Mutating a nanobody against a HicA family toxin

The target was a bacterial addiction module toxin of the HicA family, possibly a single domain of it: MIHHLKNTPVRKLIRALEQDGFQYRKRKGSQRVYRHPDGRRVVIHYYHAKDTLPPGTLKSFLDGTKWNIDDLKRLRLRRTS

The starting binder was a nanobody (VHH) of 123 residues: QVQLVESGGGLVQAGGSLRLSCAASGSSFRVSRSGWYRQAPGKERELVAAIYSSGYTKYADSVKGRFTISRDNAKNTVYLQMNSLKPEDTAVYYCNFIPISYRDGKPIVEEYWGKGTPVTVSS

Computed backbone of the complex, before any changes:
């Protein structure tokens, strides 16, 4: 579990996806699908941009991104100092 | 612009080994994914192995346990170690790089392919 991100608003997670080159593909209610040209696919489920993800949902999101800790720093989701 | 230089292909007897290399050159970019595809005569190009910037790897079922993808980020080079080669591995092998760069703060993701390096595995 990546506890560094448990209080991160969805708005920041989406900005990080876009900065990493993920592209919005479709929406079904509160579910949104992002795809990367390199073949990665992420599903994120929220109602408001300020919402946070429960731990299990956050883990599933992060698993789809294939991000490691260096990626989190590069994407400004974790402090570098 | 990204230029790809492949090496390491050739003729080898079944049971032998080869190591493929693919070096990417060009201006500032981060490699999101790199890997190897292959195409045998009369067949479609298929993924052999890929490695993501995070280190996550994936392999075709037919090569698991025999092939290993690795990379050297300082050289922007991806490697494919091919062990226990079989005649069925005979194909042209293509390296593939998917870099990410930025223009006006916006990501640009482009896909690049090598020219291919033939691998022939004799029985």
């Amino acid at each position: 579990m990546i506890h560094h991100l448990k209080n991160t608003p969805v708005r920041k997670l989406i900005r990080a996806l876009e900065q990493d080159g993920f592209q919005y593909r479709k929406r079904k209610g509160s579910q949104r699908v992002y795809r990367h040209p390199d073949g990665r696919r992420v599903v994120i489920h929220y109602y408001h941009a300020k919402d946070t993800l429960p731990p299990g949902t956050l883990k599933s999101f992060l698993d789809g991104t294939k991000w490691n800790i260096d990626d989190l720093k590069r994407l400004r989701l974790r402090r570098t100092s | 612009q990204v230029q790809l230089v492949e090496s390491g292909g050739g003729l080898v007897q079944a049971g032998g080994s080869l190591r493929l290399s693919c070096a990417a050159s060009g201006s500032s970019f981060r490699v999101s994914r790199s890997g190897w595809y292959r195409q045998a005569p009369g067949k479609e190009r298929e993924l052999v192995a890929a490695i993501y910037s995070s280190g996550y790897t994936k392999y075709a079922d037919s090569v698991k346990g025999r092939f290993t993808i690795s990379r050297d980020n300082a050289k922007n080079t991806v490697y494919l170690q091919m062990n226990s080669l079989k005649p069925e591995d005979t194909a042209v092998y293509y390296c593939n790089f998917i870099p990410i760069s930025y223009r006006d703060g916006k990501p640009i993701v482009e896909e690049y392919w090598g020219k291919g390096t033939p691998v022939t595995v004799s029985s």

All structures and effects on binding described here came from a computational model, not from laboratory measurements. Residues are numbered sequentially along each chain, without an antibody numbering scheme.

The site comprised three stretches of the target. One ran from helical Q19 and D20 into the loop residue G21. Another held P37 and D38 in a loop between the strand residues H36, G39 and R40. The third led from K66 and N68 in a loop to D71 and R74 in a helix.

At the start, the binder's S32 and R33 in CDR1, Y52 in CDR2 and I98 in CDR3 all met target D38. Other CDR2 residues lay against target K66 and N68, while CDR3 also covered target Q19 to G21, H36 and P37. A script chose the mutations, and each candidate was built on and compared with the parent sequence, meaning the best design up to that point.

Candidate 1. The mutation was S to Q at position 53, in CDR2, where the serine only grazed target D71. The predicted verdict on binding was strongly unfavorable. The model could not place this binder with confidence, so there were no new contacts to read. Glutamine may have been too long for the space, since a light contact need not mean there is room to grow.

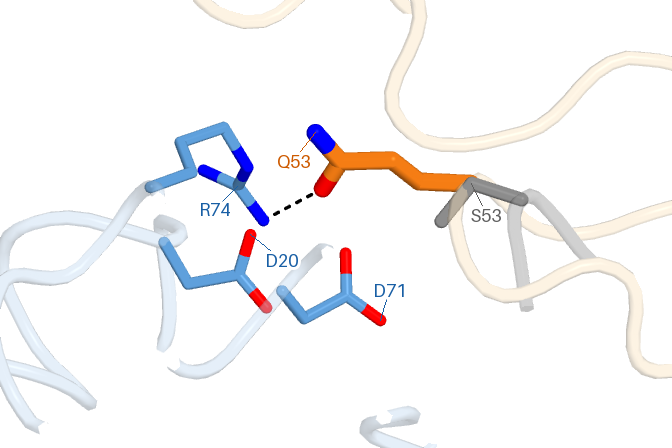
S to Q at binder position 53 is shown with the old side chain in gray, the new one in orange, and target D20, D71 and R74 in blue. Dashes in these pictures mark polar contacts in a single prediction; the text counts only contacts that most of the models share.

Candidate 2. Next came S to Y at position 54, also in CDR2. The serine had hydrogen bonded to the backbone of target K66 and rested against target N68. Placed in the parent sequence, tyrosine appeared highly unfavorable to predicted binding. No reliable pose emerged, perhaps because a large, rigid ring could not fit where the loop ran so close to the target's backbone.

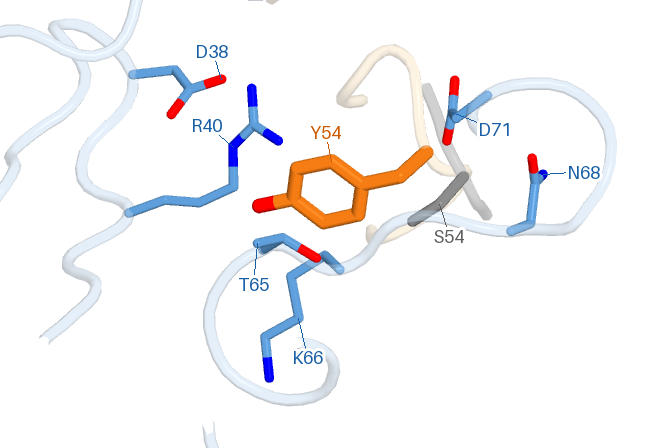
S to Y at binder position 54 is shown with nearby target residues, including K66, N68 and D71.

Candidate 3. In CDR3, I to T at position 100 replaced a side chain that lay against target D20. The prediction called for greatly reduced binding, and the complex had no dependable arrangement. Threonine keeps the branching of isoleucine but is shorter and more polar, which suggested that nonpolar bulk mattered here even beside an acidic residue.

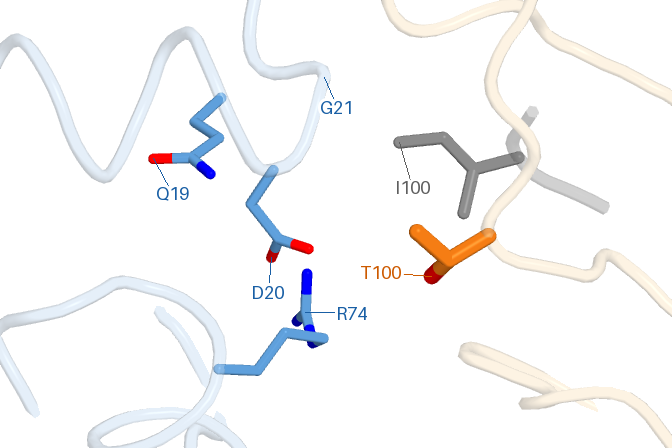
I to T at binder position 100 is shown with target Q19, D20, G21 and R74.

Candidate 4. Two CDR3 mutations came together, P to N at position 107 and V to Y at position 109. The proline had sat against target G21, and the valine against target H36 and P37. This variant was expected to bind far less tightly than the parent sequence, and it could not be positioned confidently. Losing proline may have loosened the loop, or tyrosine may have crowded the target, but the two effects could not be separated.

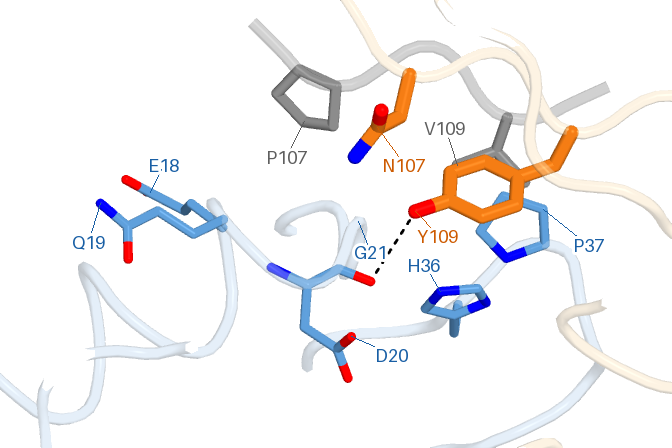
P to N at binder position 107 and V to Y at position 109 are shown with target residues including G21, H36 and P37.

Candidate 5. The mutation Y to H at position 102 altered a CDR3 residue that leaned on target Q19 and hydrogen bonded to its backbone. The computed verdict on binding was strongly unfavorable, with no trustworthy pose. Histidine is aromatic and can donate a hydrogen bond, but it probably could not reach as far as the tyrosine hydroxyl.

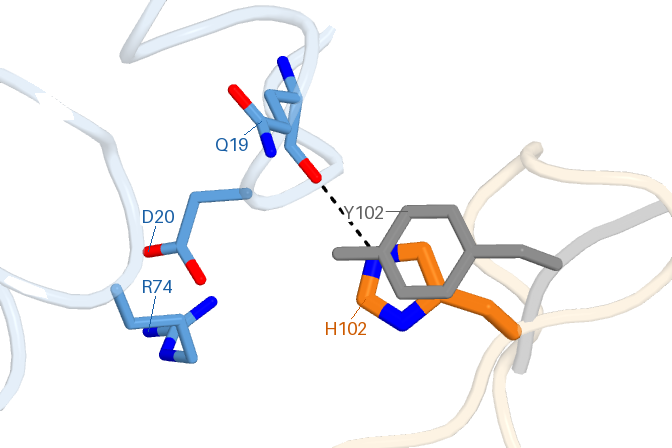
Y to H at binder position 102 is shown with target Q19, D20 and R74.

Candidate 6. Further along CDR3, G to V at position 105 added a side chain where glycine had just brushed target Q19. In the model, this seemed very damaging to binding, and the binder's placement became uncertain. So faint a contact did not explain the loss. Glycine can adopt backbone angles that valine resists, so the shape of the loop may have depended on it.

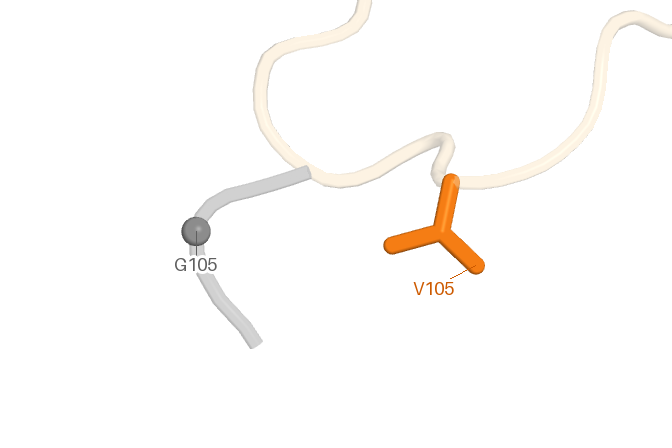
G to V at binder position 105 is shown laid onto the parent's pose, with no target residue close enough to draw.

Candidate 7. The mutation was P to V at position 99, a CDR3 residue with no steady target contact. The prediction called for enhanced binding, and this candidate replaced the starting design as the parent sequence. Valine made no steady contact either, so the contacts offered no explanation. Removing proline's backbone constraint may have helped the neighboring I98 and I100 settle against the target.

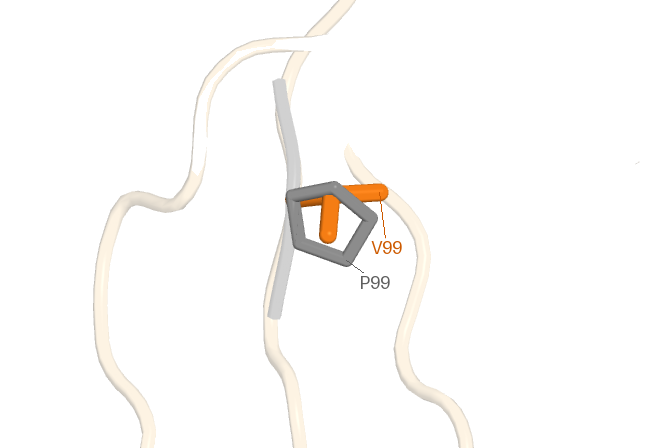
P to V at binder position 99 is shown, with no target residue near enough to draw.

Candidate 8. In CDR2, Y to R at position 56 replaced a ring that lay against target K66. The variant was expected to bind less tightly than the parent sequence. Arginine still touched K66, but brought a positive charge close to the lysine's own. Elsewhere, binder Y102 gained packing against target Q19, while binder Y52 lost its hydrogen bond to the backbone of target D38. Loss of the tyrosine's fit was a plausible cause, with repulsion perhaps adding to it.

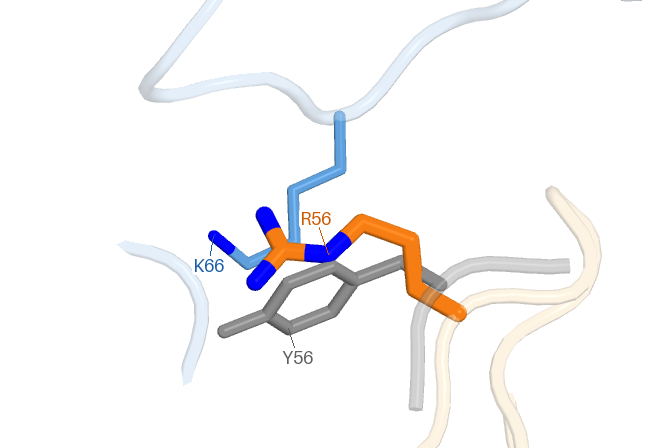
Y to R at binder position 56 is shown beside target K66.

Candidate 9. This candidate combined S to G at position 32 with Y to S at position 52. S32 had hydrogen bonded to target D38 and R40, while Y52 had pressed against both and bonded to the D38 backbone. The predicted verdict on binding was strongly unfavorable, and no convincing complex formed. The pair probably stripped too much support from one patch, although neither mutation could be blamed individually.

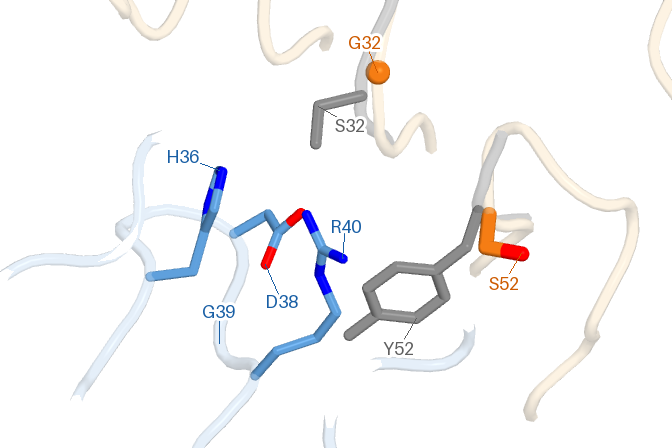
S to G at binder position 32 and Y to S at position 52 are shown laid onto the parent's pose, with target H36, D38, G39 and R40.

Candidate 10. Two hydroxyls were removed, by Y to F at position 56 and Y to F at position 102. Y56 had rested on target K66, and Y102 had hydrogen bonded to the backbone of target Q19. In the parent sequence, the pair appeared unfavorable to predicted binding. F56 kept its contact and binder V109 gained one with target G21, but F102 lost the hydrogen bond and only skimmed Q19. That pointed to the hydroxyl at 102, in keeping with candidate 5, though a cost at 56 remained possible.

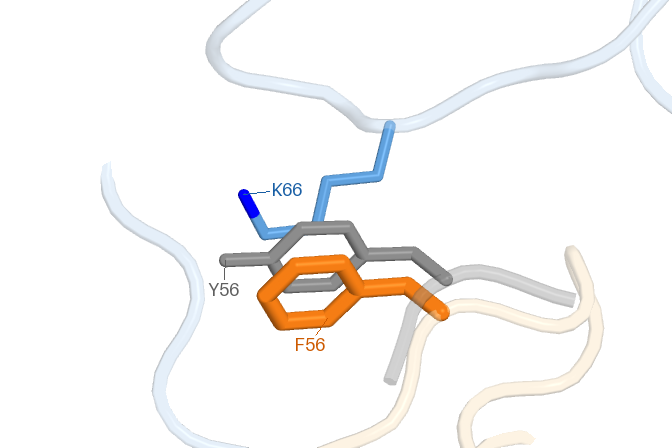
Y to F at binder position 56 is shown beside target K66.

Candidate 11. In CDR1, R to Q at position 33 replaced an arginine that lay along target D38 and hydrogen bonded to its backbone. The computed call was a large reduction in binding, and the model settled on no reliable pose. Glutamine can still form hydrogen bonds, so the likely losses were arginine's reach and its positive charge near the aspartate.

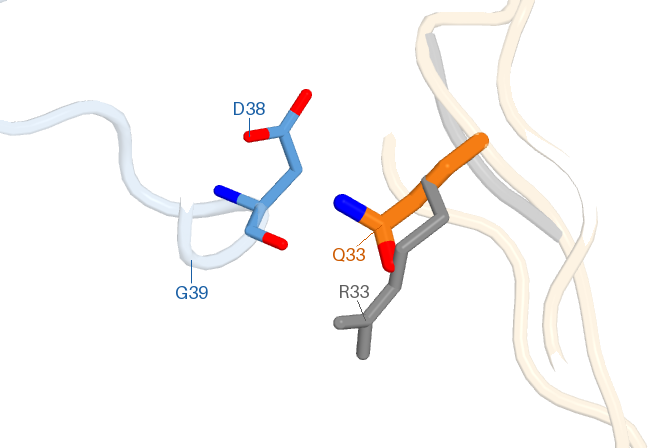
R to Q at binder position 33 is shown laid onto the parent's pose, with target D38 and G39.

Candidate 12. The mutation Y to E at position 56 put an acid where the ring had met target K66. This variant was predicted to bind less tightly than the parent sequence. Glutamate touched K66 and formed a salt bridge with it, and binder Y52 and P107 gained packing against target K66 and Q19, respectively. However, Y52 lost its bond to the target D38 backbone, and binder S54 lost both a hydrogen bond and packing with target N68. Since either charge at 56 fared worse, the ring probably helped seat CDR2 in a way that a salt bridge could not replace.

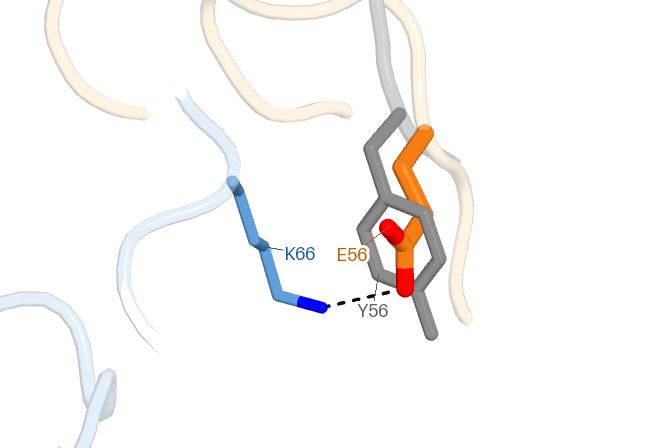
Y to E at binder position 56 is shown beside target K66.

Candidate 13. In CDR3, V to N at position 109 changed the residue nestled against target H36 and P37. The modelled verdict on binding was strongly unfavorable. Asparagine hydrogen bonded to the backbone of target G21 and touched G21 and P37, but no longer H36. A polar amide must shed water to enter an interface, and the new bond probably did not repay that cost and the loss of valine's fit.

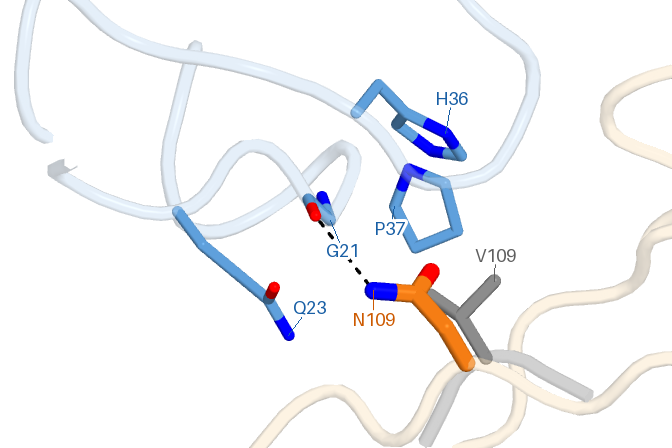
V to N at binder position 109 is shown with target G21, Q23, H36 and P37.

Candidate 14. Here R to K at position 33 accompanied Y to T at position 52. Both old residues had touched target D38 and bonded to its backbone, and Y52 had also met target R40. Together the mutations seemed highly unfavorable to predicted binding, leaving no dependable pose. Keeping a positive charge at 33 was not enough in this pairing. The loss of arginine's broad hydrogen bonding group, the tyrosine ring, or both could have been responsible.

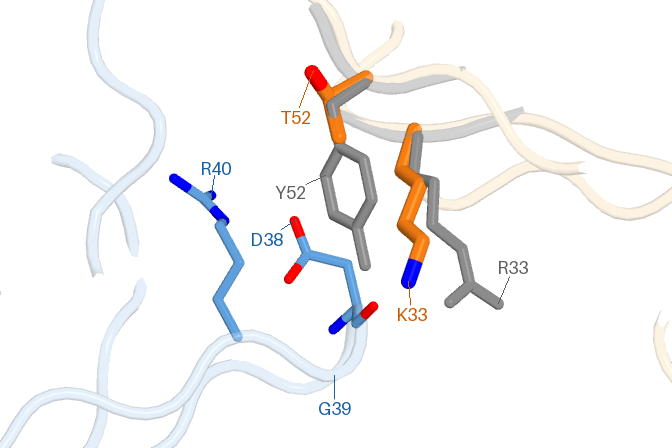
R to K at binder position 33 and Y to T at position 52 are shown laid onto the parent's pose, with target D38, G39 and R40.

Candidate 15. CDR1 received R to Y at position 30 and R to A at position 33. R30 had formed a salt bridge with target D20 while lying against the like-charged target R74, and R33 had held target D38 through packing and a bond to its backbone. The prediction called for greatly reduced binding. Y30 hydrogen bonded to target D71 and R74 and rested on R74, while A33 touched D38 without the bond. Binder S53 also gained a hydrogen bond to D71, and V109 a contact with target G21. Given candidate 11, losing R33 was the likelier cause, although Y30 was never tried alone.

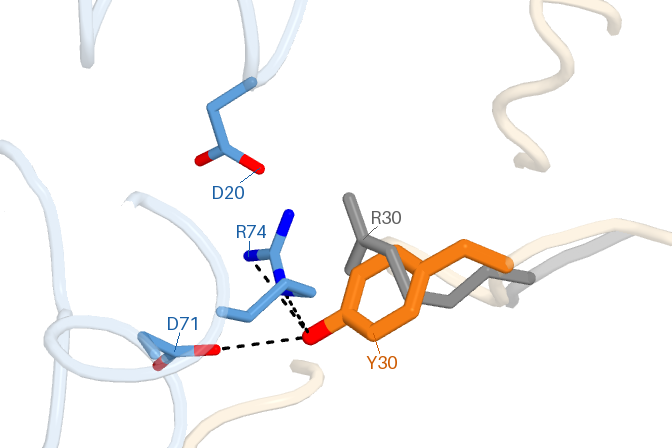
R to Y at binder position 30 is shown with target D20, D71 and R74.

Candidate 16. This candidate paired S to N at position 54 with E to K at position 111, in CDR3. S54 had hydrogen bonded to the target K66 backbone, and had touched target N68 and bonded to it through its own backbone. E111 had no steady contact. The variant was expected to bind more tightly, and it became the parent sequence. N54 made a backbone-to-backbone hydrogen bond with K66 and lay against K66 and N68, while K111 reached target P37 and bonded to its backbone. Binder R30 traded its salt bridge with target D20 for one with D71, also bonding to N68 and touching D70, and binder S32 lost its bond to target R40. The new hold on P37, a positive charge near the D38 loop, or a snugger CDR2 might each have helped, but neither mutation was isolated.

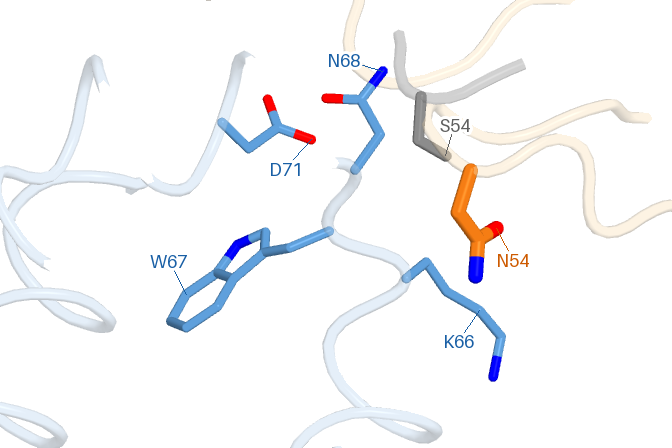
S to N at binder position 54 is shown with target K66, W67, N68 and D71.

Candidate 17. The mutation N to Q at position 54 lengthened the residue that touched target K66 and N68 and shared a backbone hydrogen bond with K66. The predicted verdict on binding was about neutral, so N54 stayed. Glutamine lost that bond, still touched K66, and reached target D71 to hydrogen bond with it. Binder R30 left target N68, D70 and D71 for its earlier salt bridge with D20, and the backbone of binder G105 bonded to target Q19. The gains and losses apparently balanced.

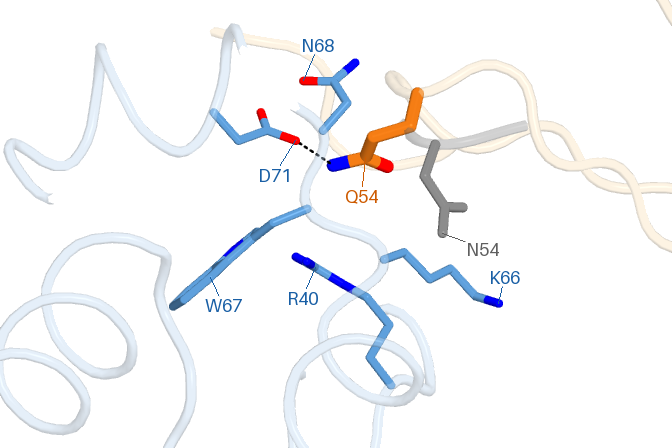
N to Q at binder position 54 is shown with target R40, K66, W67, N68 and D71.

Candidate 18. In CDR1, R to S at position 30 replaced an arginine that formed a salt bridge with target D71, hydrogen bonded to target N68, and touched target D70 and the positively charged R74. Placed in the parent sequence, serine appeared favorable to predicted binding, and it was carried forward. S30 rested against R74 and hydrogen bonded to it. Exchanging a repulsive neighbor for a small hydrogen bonding partner probably outweighed the lost salt bridge. The arginine's changes of partner in earlier candidates also suggested that it had never been firmly seated.

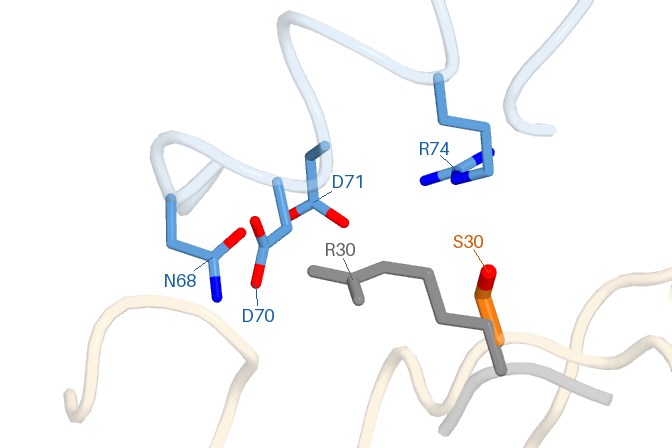
R to S at binder position 30 is shown with target N68, D70, D71 and R74.

Candidate 19. The mutation R to S at position 33 shortened the residue that lay along target D38 and bonded to its backbone. The computed call was reduced binding, so R33 stayed. Serine touched D38 and made a hydrogen bond to it, but the bond to its backbone was gone. Binder S32 also lost its bond to D38, and S30 its packing against target R74. Arginine thus seemed to help position its CDR1 neighbors as well as making contacts of its own.

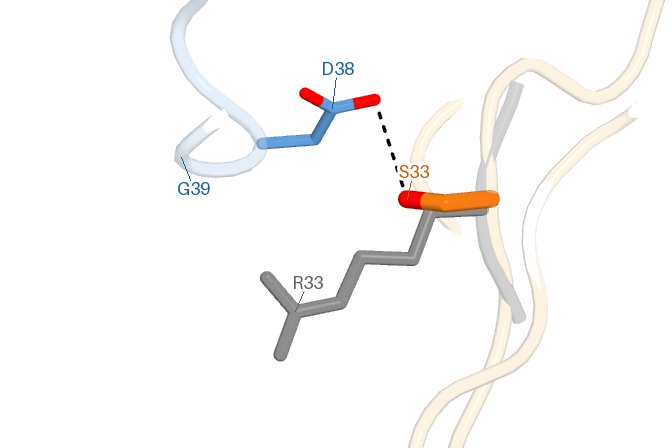
R to S at binder position 33 is shown with target D38 and G39.

The best design overall was candidate 18: QVQLVESGGGLVQAGGSLRLSCAASGSSFSVSRSGWYRQAPGKERELVAAIYSNGYTKYADSVKGRFTISRDNAKNTVYLQMNSLKPEDTAVYYCNFIVISYRDGKPIVEKYWGKGTPVTVSS

It carried R to S at position 30, S to N at position 54, P to V at position 99 and E to K at position 111. It was predicted to bind far better than the starting design, and its interface was modelled with confidence.

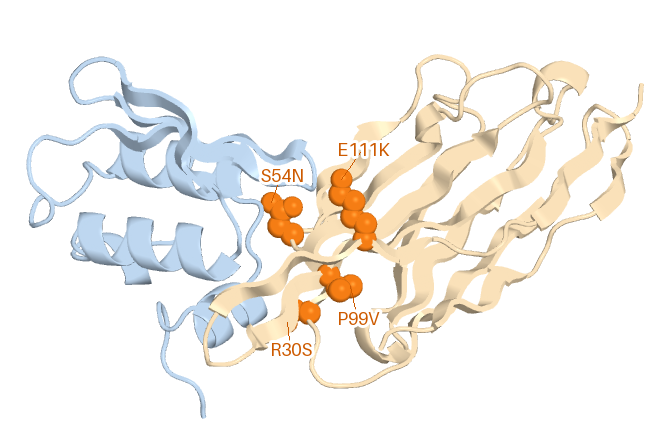
The whole final complex is shown with the target in pale blue, the binder in pale orange, and the side chains that differ from the start as orange spheres.

The predictions favored a binder that surrounded target D38. Arginine at 33 and tyrosine at 52 bonded to its backbone, serine at 32 added another hydrogen bond, and isoleucine at 98 packed alongside. The evidence was strongest for R33, since 32 and 52 were changed only in pairs and 98 never was. Next to this patch, the model preferred a compact nonpolar valine at 109 against target H36 and P37, and the best design added lysine at 111 to reach the P37 backbone.

Around target K66 to R74, the predictions favored small polar serines at binder positions 30 and 53, an amide at 54 (introduced together with K111), and an aromatic ring at 56. Around target Q19 and D20, they favored isoleucine at 100 and tyrosine with its hydroxyl at 102, in a loop with valine at 99, glycine at 105 and proline at 107. They argued against a longer side chain at 53, a bulky ring at 54, either charge at 56, polar replacements at 100 or 109, and an arginine at 30 beside target R74. A new salt bridge or hydrogen bond did not by itself improve predicted binding, and every candidate that lost a bond to the target D38 backbone fared worse.